# Antibody side chains against DsrD

The target is protein DsrD from Archaeoglobi: MADYTEEDKQKVLAQLSKKTWKIPELAKILKMDKKVVKKIVQDLINEGVAGYWSSGSTTYVATKEYIEELEKKRAEG

The starting antibody Fv, numbered sequentially along its heavy (H:) and light (L:) chains: VH: QITLKESGPTLVKPTQTLTLTCTVSGFSVKDSYMNWIRQPPGKALEWLGVIYKSGEKDYNAAFMSRLTITKDNSKNQVVLTMNNMDPVDTATYYCAREYDNGEVDAFDYWGQGTLVTVSS VL: DIQMTQSPSSLSASVGDRVTITCKASQDIFTELAWYQQKPGKAPKLLIYDTSRRYTGVPDRFSGSGYGTDFTFTISSLQPEDIATYFCQQYLLTTLTFGQGTKLEIK

Co-folded model of the target and the binder:
Amino acid sequence: MADYTEEDKQKVLAQLSKKTWKIPELAKILKMDKKVVKKIVQDLINEGVAGYWSSGSTTYVATKEYIEELEKKRAEG
Amino acid sequence: QITLKESGPTLVKPTQTLTLTCTVSGFSVKDSYMNWIRQPPGKALEWLGVIYKSGEKDYNAAFMSRLTITKDNSKNQVVLTMNNMDPVDTATYYCAREYDNGEVDAFDYWGQGTLVTVSS
Amino acid sequence: DIQMTQSPSSLSASVGDRVTITCKASQDIFTELAWYQQKPGKAPKLLIYDTSRRYTGVPDRFSGSGYGTDFTFTISSLQPEDIATYFCQQYLLTTLTFGQGTKLEIK
């Protein structure tokens, strides 16, 4: 039994490309169960499309492309 | 007062199916993430799976081929079914509720546990 | 899966001692870690979540710290009722995993 639809996966992916998210925050915005969002995010990370990013003691998720752009901006200063 | 209580057989023969029932009072399983966790004697706890508020489930991959978790919201019960039991499955089985602060998958209330022995 | 390894496996201490237990994750889990107390014959009790936050009603002699892969659980002044096994749990991934536990005894 599939735990999430391709539509749900695409909704999550679209948001991950826009900014960094905490998983509960993302789930609230999408009106999705936080564990379903967590599963989708884990699959996207395993596929090499998304990644974790941390600031201070807080861990966020976003697409790899967004994280790379964010890290470029930090390096430029 | 929140209580969770596991009930079912304490002795099972190899190859048989184990069915355990977690009966809950003091909160609704309908509004909770309910988990099954086991502890083999002298060993670490092993997470078996979770049933969501919605009735959807996630299972530990090591057990998913023989594991089913269901619930009955009207009876406030969660049921674990585990097929093809083997002596290595001897353990204390717990049901547990996830702490509902929105950010953690940790367990704030556990049942007393029930020891299930699998032997000929 | 993420493996959680605790040190030491057991220890003995006197009432009033400061006790420290460590937990190491096989990969970065950031702060997604909980600590439990399990007394003989009883179910675990949640003590600490999110690495350092005490669960409701937990005495302030219990504390946690760490980030990433290395985590520490501390009892600032050991009490007789603290005899138990203590273990960590990660919840970064969907499959939850537990440390093997540290058995704490009073001398």

All structures and binding changes described here are computed predictions, and none has been checked by experiment.

## The heavy and light binding loops

Q: What happens on swapping H:Tyr52 to Lys, in CDR-H2?

A: The variant ranks worse than the start. Neither has a reliable position on the target, so contacts cannot say why. The start remains the template, the best design so far, on which each round builds.

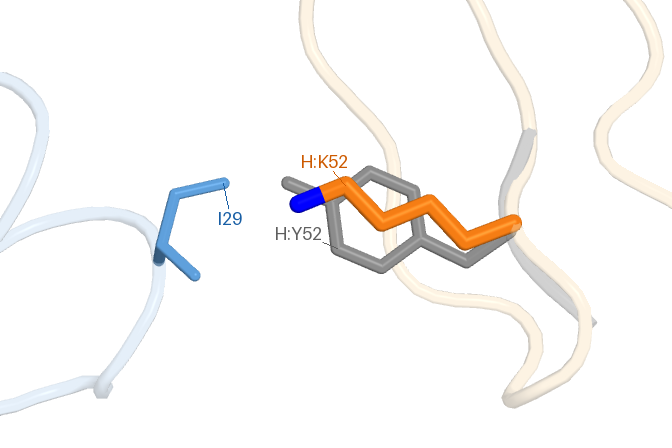
H:Tyr52 (gray) to Lys (orange) with target Ile29 (blue), the old binder overlaid on the new pose. These views use one predicted model apiece and draw its polar contacts as dashes; the text goes by what most predictions agree on, which may be fewer bonds.

Q: How does L:Tyr91 to Asn, in CDR-L3, fare?

A: It is predicted to be harmless, with no gain either. With the aromatic ring or the small amide, the binding mode is uncertain, and the template keeps Tyr.

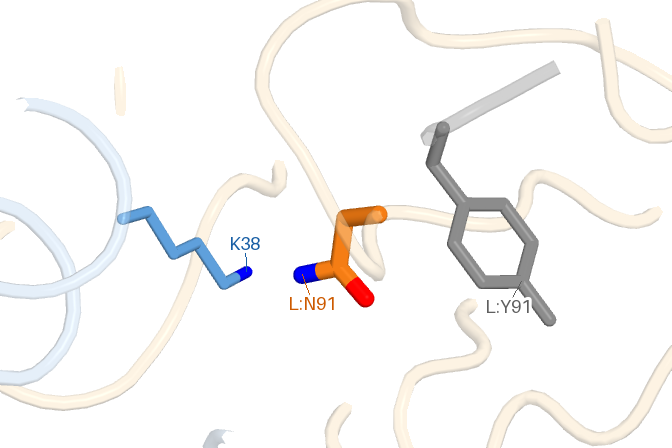
L:Tyr91 to Asn, shown with target Lys38.

Q: What about H:Asp105 to Gln, in CDR-H3?

A: This is expected to be a weaker binder. Losing the negative charge may matter, but there is no trustworthy pose to check that against.

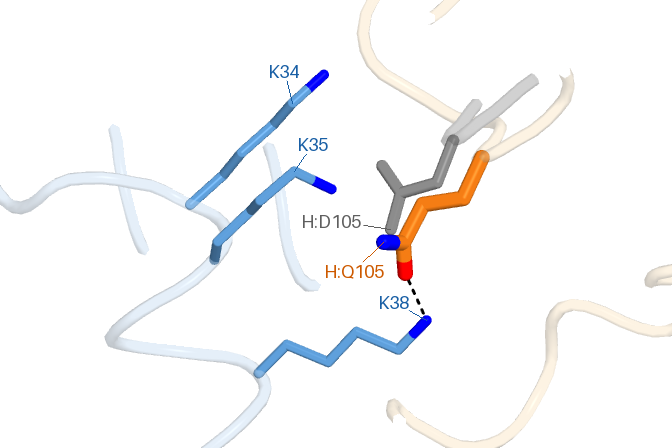
H:Asp105 to Gln, with target Lys34, Lys35 and Lys38.

Q: What comes of changing L:Leu92 to Asn, in CDR-L3?

A: The swap is predicted to be harmful. A hydrophobic side chain becomes a polar one of similar size, though the complex is too uncertain to show what is lost.

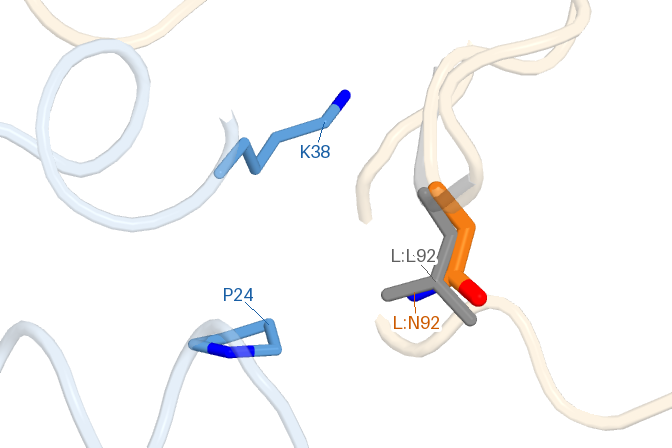
L:Leu92 to Asn with target Pro24 and Lys38, the old binder overlaid on the new pose.

Q: In CDR-H1, what does H:Tyr33 to Asp do?

A: It ranks worse. A broad ring gives way to a short acid, and neither can be assigned dependable target partners.

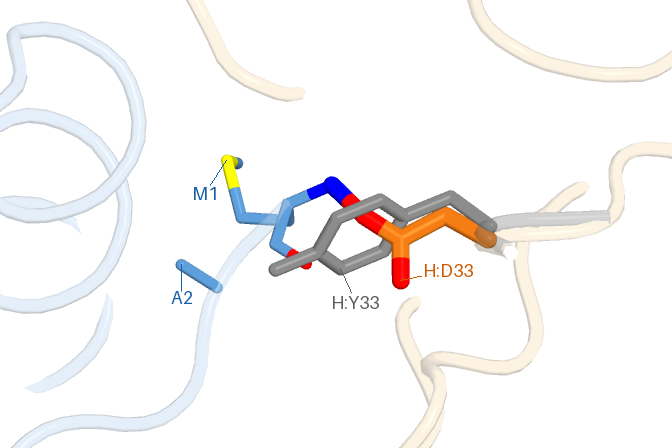
H:Tyr33 to Asp with target Met1 and Ala2, the old binder overlaid on the new pose.

Q: And H:Tyr33 to Arg together with H:Asp105 to Glu?

A: The pair is predicted to be damaging. The pose stays unresolved, and this round alone cannot divide the blame.

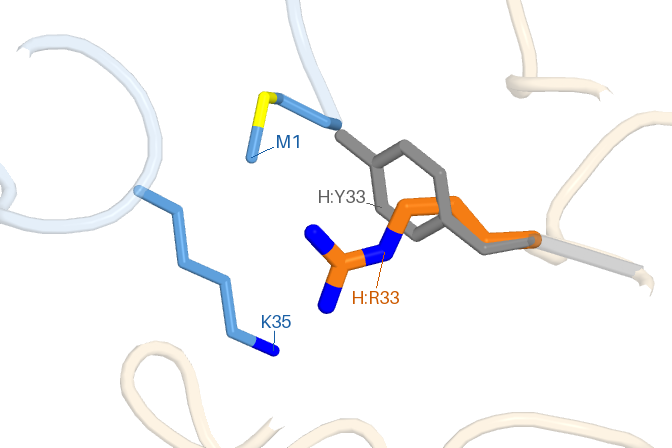
H:Tyr33 to Arg with target Met1 and Lys35, the old binder overlaid on the new pose.

Q: How does CDR-H3 respond to H:Gly102 to Tyr?

A: Weaker binding is expected. The loop may need glycine's flexibility or small size, although no reliable contacts support that guess.

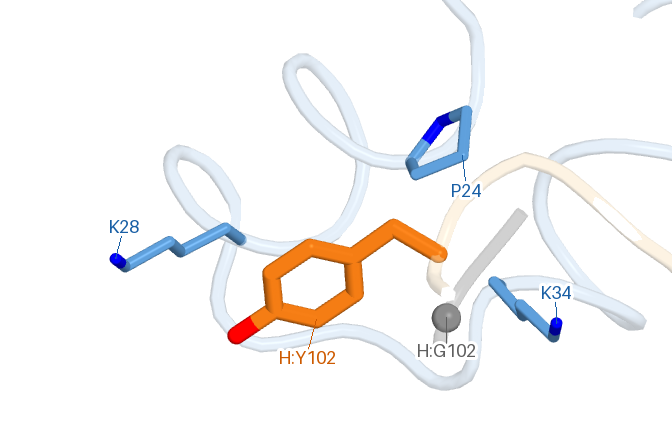
H:Gly102 to Tyr, with target Pro24, Lys28 and Lys34.

Q: Back in CDR-H2, what of H:Tyr52 to Asn?

A: It ranks worse, again without a settled pose. Since Lys and Asn both fall short of Tyr, the position may prefer a more hydrophobic side chain.

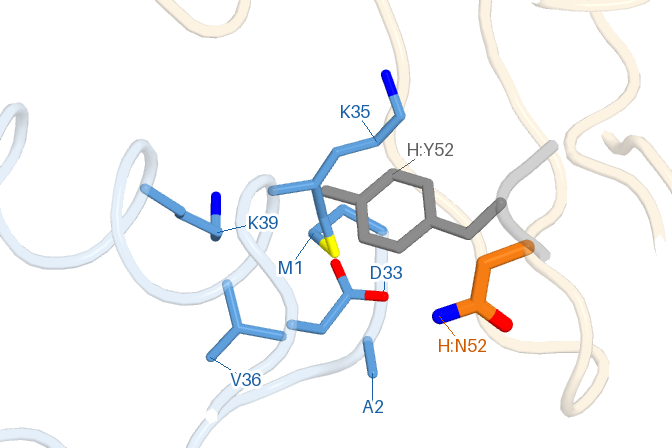
H:Tyr52 to Asn, with target residues including Asp33, Lys35 and Val36.

Q: What does H:Asp105 to Glu do by itself?

A: It ranks better and becomes the template. The antibody now takes a well-defined position, where H:Glu105 forms salt bridges with target Lys35 and Lys38 and rests against Lys38.

Glu keeps the charge of Asp and adds a methylene, which probably lets it reach these lysines, a helical turn apart. Gln offers the length without the charge and ranks below Asp, so both features seem to matter. This round also points to H:Arg33 as the harmful half of the earlier pair.

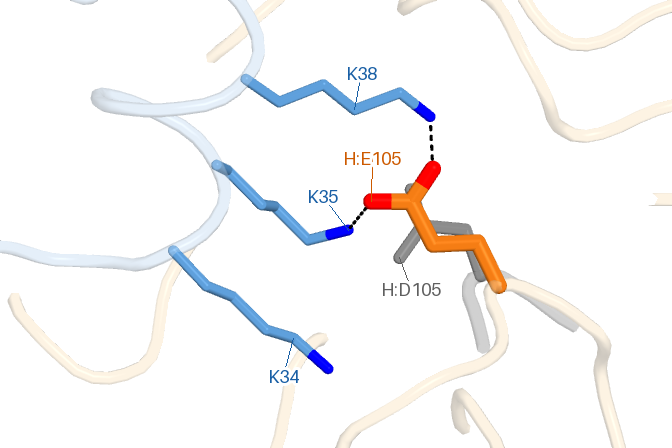
H:Asp105 to Glu, with target Lys34, Lys35 and Lys38.

## CDR-L1 and the target's strands

Q: With H:Glu105 in place, what follows from L:Glu32 to Arg?

A: A much stronger binder is expected, and the swap joins the template. Both Glu and Arg merely graze target Thr59, so direct contact does not explain the gain.

The differences lie elsewhere. H:Tyr52 now meets target Val36, L:Thr94 settles against target Lys38, and H:Asp100 replaces H:Glu98 in a salt bridge with target Lys34. The charge reversal may shift how the whole antibody sits.

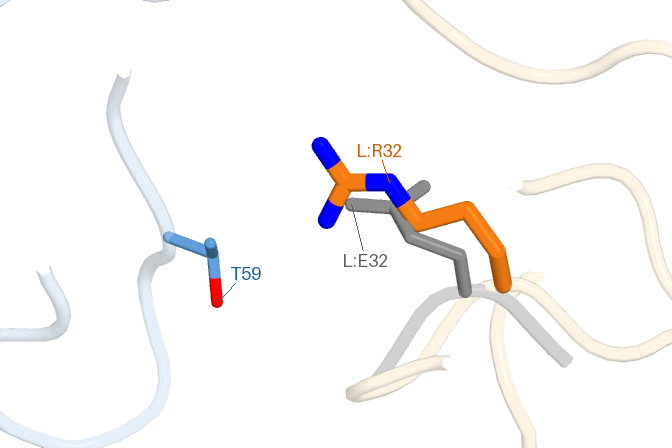
L:Glu32 to Arg, shown with target Thr59.

## CDR-H2 and the target's N-terminus

Q: What is the effect of H:Glu56 to Tyr?

A: It is predicted to be very damaging, so Glu stays. Glu only brushes target Asp3 and Val36, whereas Tyr presses against Asp3. Meanwhile H:Tyr52 loses its contact with target Asp33, and L:Leu93 its backbone hydrogen bond to target Lys38. Making room for the ring plausibly disturbs more valuable interactions.

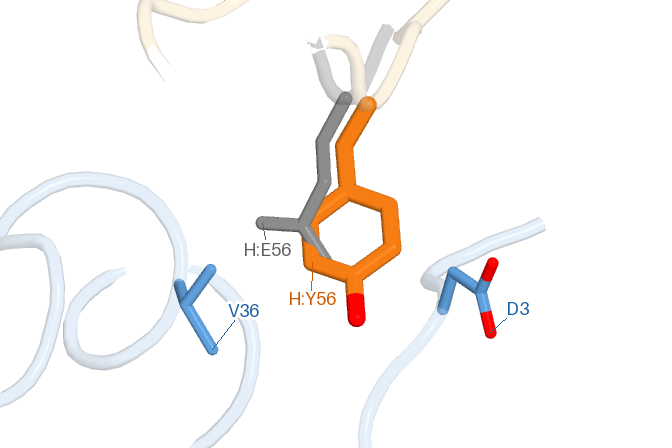
H:Glu56 to Tyr, with target Asp3 and Val36.

Q: How do H:Tyr52 to Leu and H:Lys57 to Phe perform together?

A: They are predicted to be advantageous, and both enter the template. H:Leu52 keeps the packing against target Asp33 and Lys35 but gives up Val36. Where H:Lys57 has no lasting partner, H:Phe57 lies against target Met1 and makes a backbone-to-backbone hydrogen bond with Ala2. Nearby, H:Val50 gains contact with target Lys35, H:Glu56 with Ala2, and H:Tyr59 with Met1.

An aromatic ring suits methionine's nonpolar side chain, and Leu fits the hydrophobic preference suspected at H:52. Neither swap is tested alone, however, so neither can claim the credit.

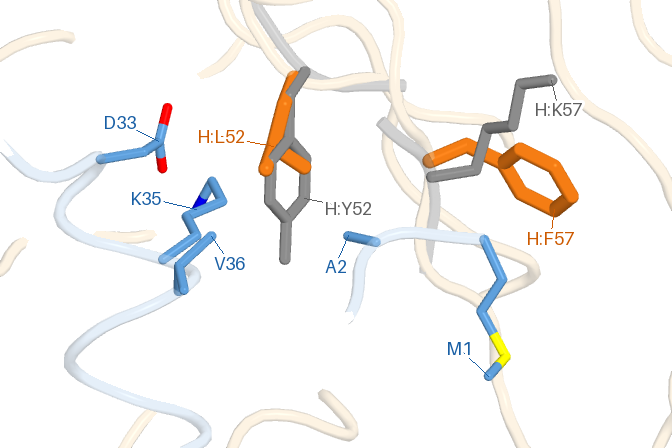
H:Tyr52 to Leu and H:Lys57 to Phe, with target Met1, Ala2, Asp33, Lys35 and Val36.

Q: What about H:Glu56 to Leu plus H:Tyr59 to Gln?

A: The variant ranks about level, leaving the template unchanged. Leu sits against target Ala2 as Glu does, while Gln retains little of the tyrosine's contact with target Met1. Unless the effects cancel, neither the charge at H:56 nor the ring at H:59 appears essential.

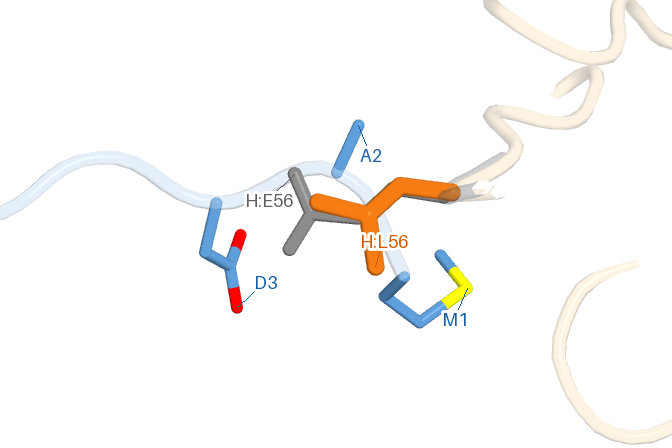
H:Glu56 to Leu, with target Met1, Ala2 and Asp3.

## Around target Lys35 and Lys38

Q: What results from swapping H:Glu105 to Lys?

A: The design is expected to be a far weaker binder. In place of the template's salt bridges to target Lys35 and Lys38, there is no dependable pose at all. A positive side chain facing those lysines would probably be repelled, consistent with this position favoring a long acid.

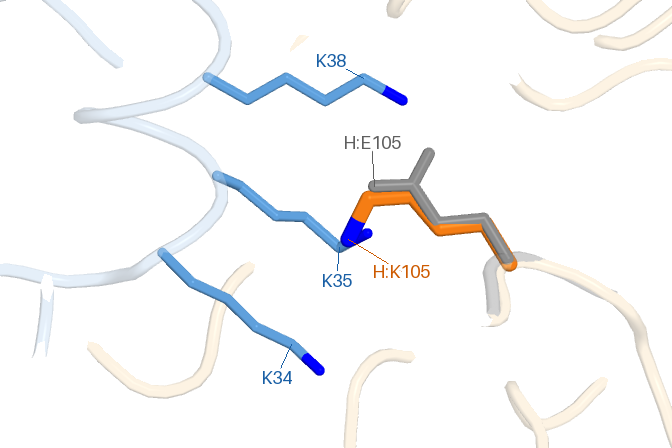
H:Glu105 to Lys with target Lys34, Lys35 and Lys38, the variant overlaid on the template's pose.

Q: Where do H:Val50 to Thr, in CDR-H2, and L:Tyr91 to Arg leave the design?

A: It ranks far worse. Thr hardly reaches target Lys35, which Val packs against. L:Tyr91 hydrogen-bonds through its backbone to target Lys38, whereas Arg brings a positive charge close to Lys35.

Backbone hydrogen bonds also vanish from L:Leu92 and L:Leu93 to target Lys38, and from L:Thr94 to target Gln42. New packing of L:Leu93 against target Lys38, Val41 and Tyr52 evidently does not compensate. Repulsion is a plausible cause, but the swaps cannot be judged separately.

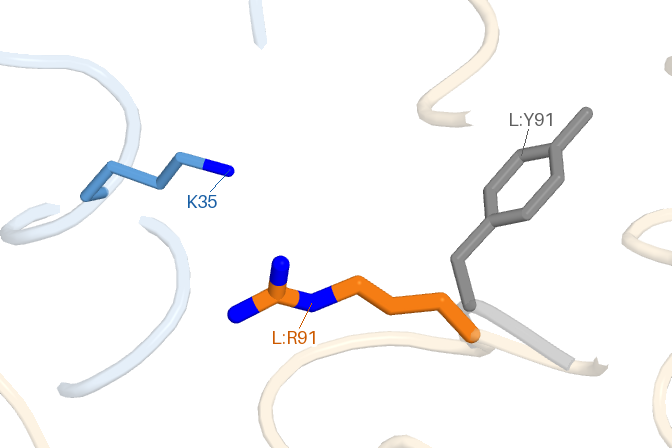
L:Tyr91 to Arg, shown with target Lys35.

Q: And the opposite charge, L:Tyr91 to Glu?

A: It is predicted to be harmful, and Tyr stays. The backbone hydrogen bond to target Lys38 survives, so the contacts leave the drop unexplained. With neutral Asn tolerated on the starting template, this position may simply be a poor home for a charge.

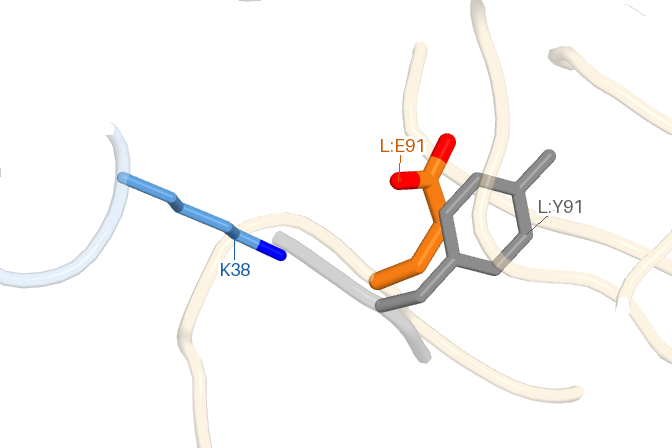
L:Tyr91 to Glu, shown with target Lys38.

## The whole interface

The best design combines H:Tyr52 to Leu, H:Lys57 to Phe, H:Asp105 to Glu and L:Glu32 to Arg. It ranks far better than the start and has a confidently modelled interface.

Its sequence: VH: QITLKESGPTLVKPTQTLTLTCTVSGFSVKDSYMNWIRQPPGKALEWLGVILKSGEFDYNAAFMSRLTITKDNSKNQVVLTMNNMDPVDTATYYCAREYDNGEVEAFDYWGQGTLVTVSS VL: DIQMTQSPSSLSASVGDRVTITCKASQDIFTRLAWYQQKPGKAPKLLIYDTSRRYTGVPDRFSGSGYGTDFTFTISSLQPEDIATYFCQQYLLTTLTFGQGTKLEIK

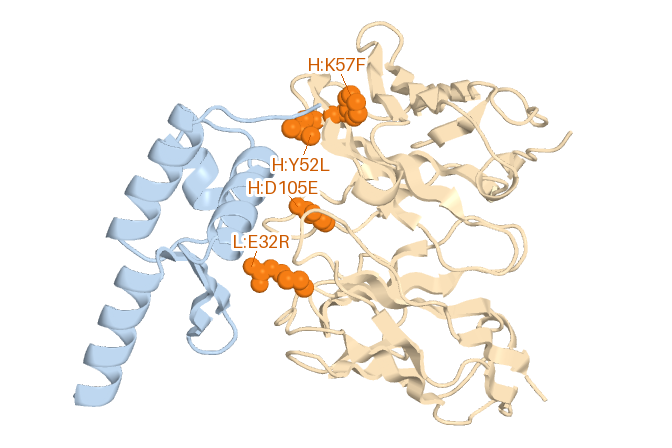
The final complex, with the target pale blue, the binder pale orange and side chains that differ from the start as orange spheres.

The predictions favor well-placed acids facing the target's lysine-rich helix. The clearest case is Glu at H:105, reaching target Lys35 and Lys38. In the final model, H:Glu98 also pairs with target Lys35, and H:Asp58 with Lys39. Beside them, the favored residues are Tyr at H:33, which hydrogen-bonds to target Asp33 and lies along Asp33 to Lys35, and Gly at H:102, whose backbone bonds to target Lys34.

In CDR-H2, the predictions favor hydrophobic Leu at H:52 together with aromatic Phe at H:57, which meets the target's N-terminus. In the light chain, they strongly prefer Arg over Glu at L:32, despite little direct contact. They also favor keeping L:Tyr91 and L:Leu92, within a CDR-L3 whose backbone holds target Lys38 and Gln42.

The choices to avoid are Lys or Gln at H:105, a charge at H:33 or L:91, Lys or Asn at H:52, Asn at L:92, and a bulky Tyr at H:56 or H:102. Even against this positive surface, an acid is predicted to help only where its position and reach fit.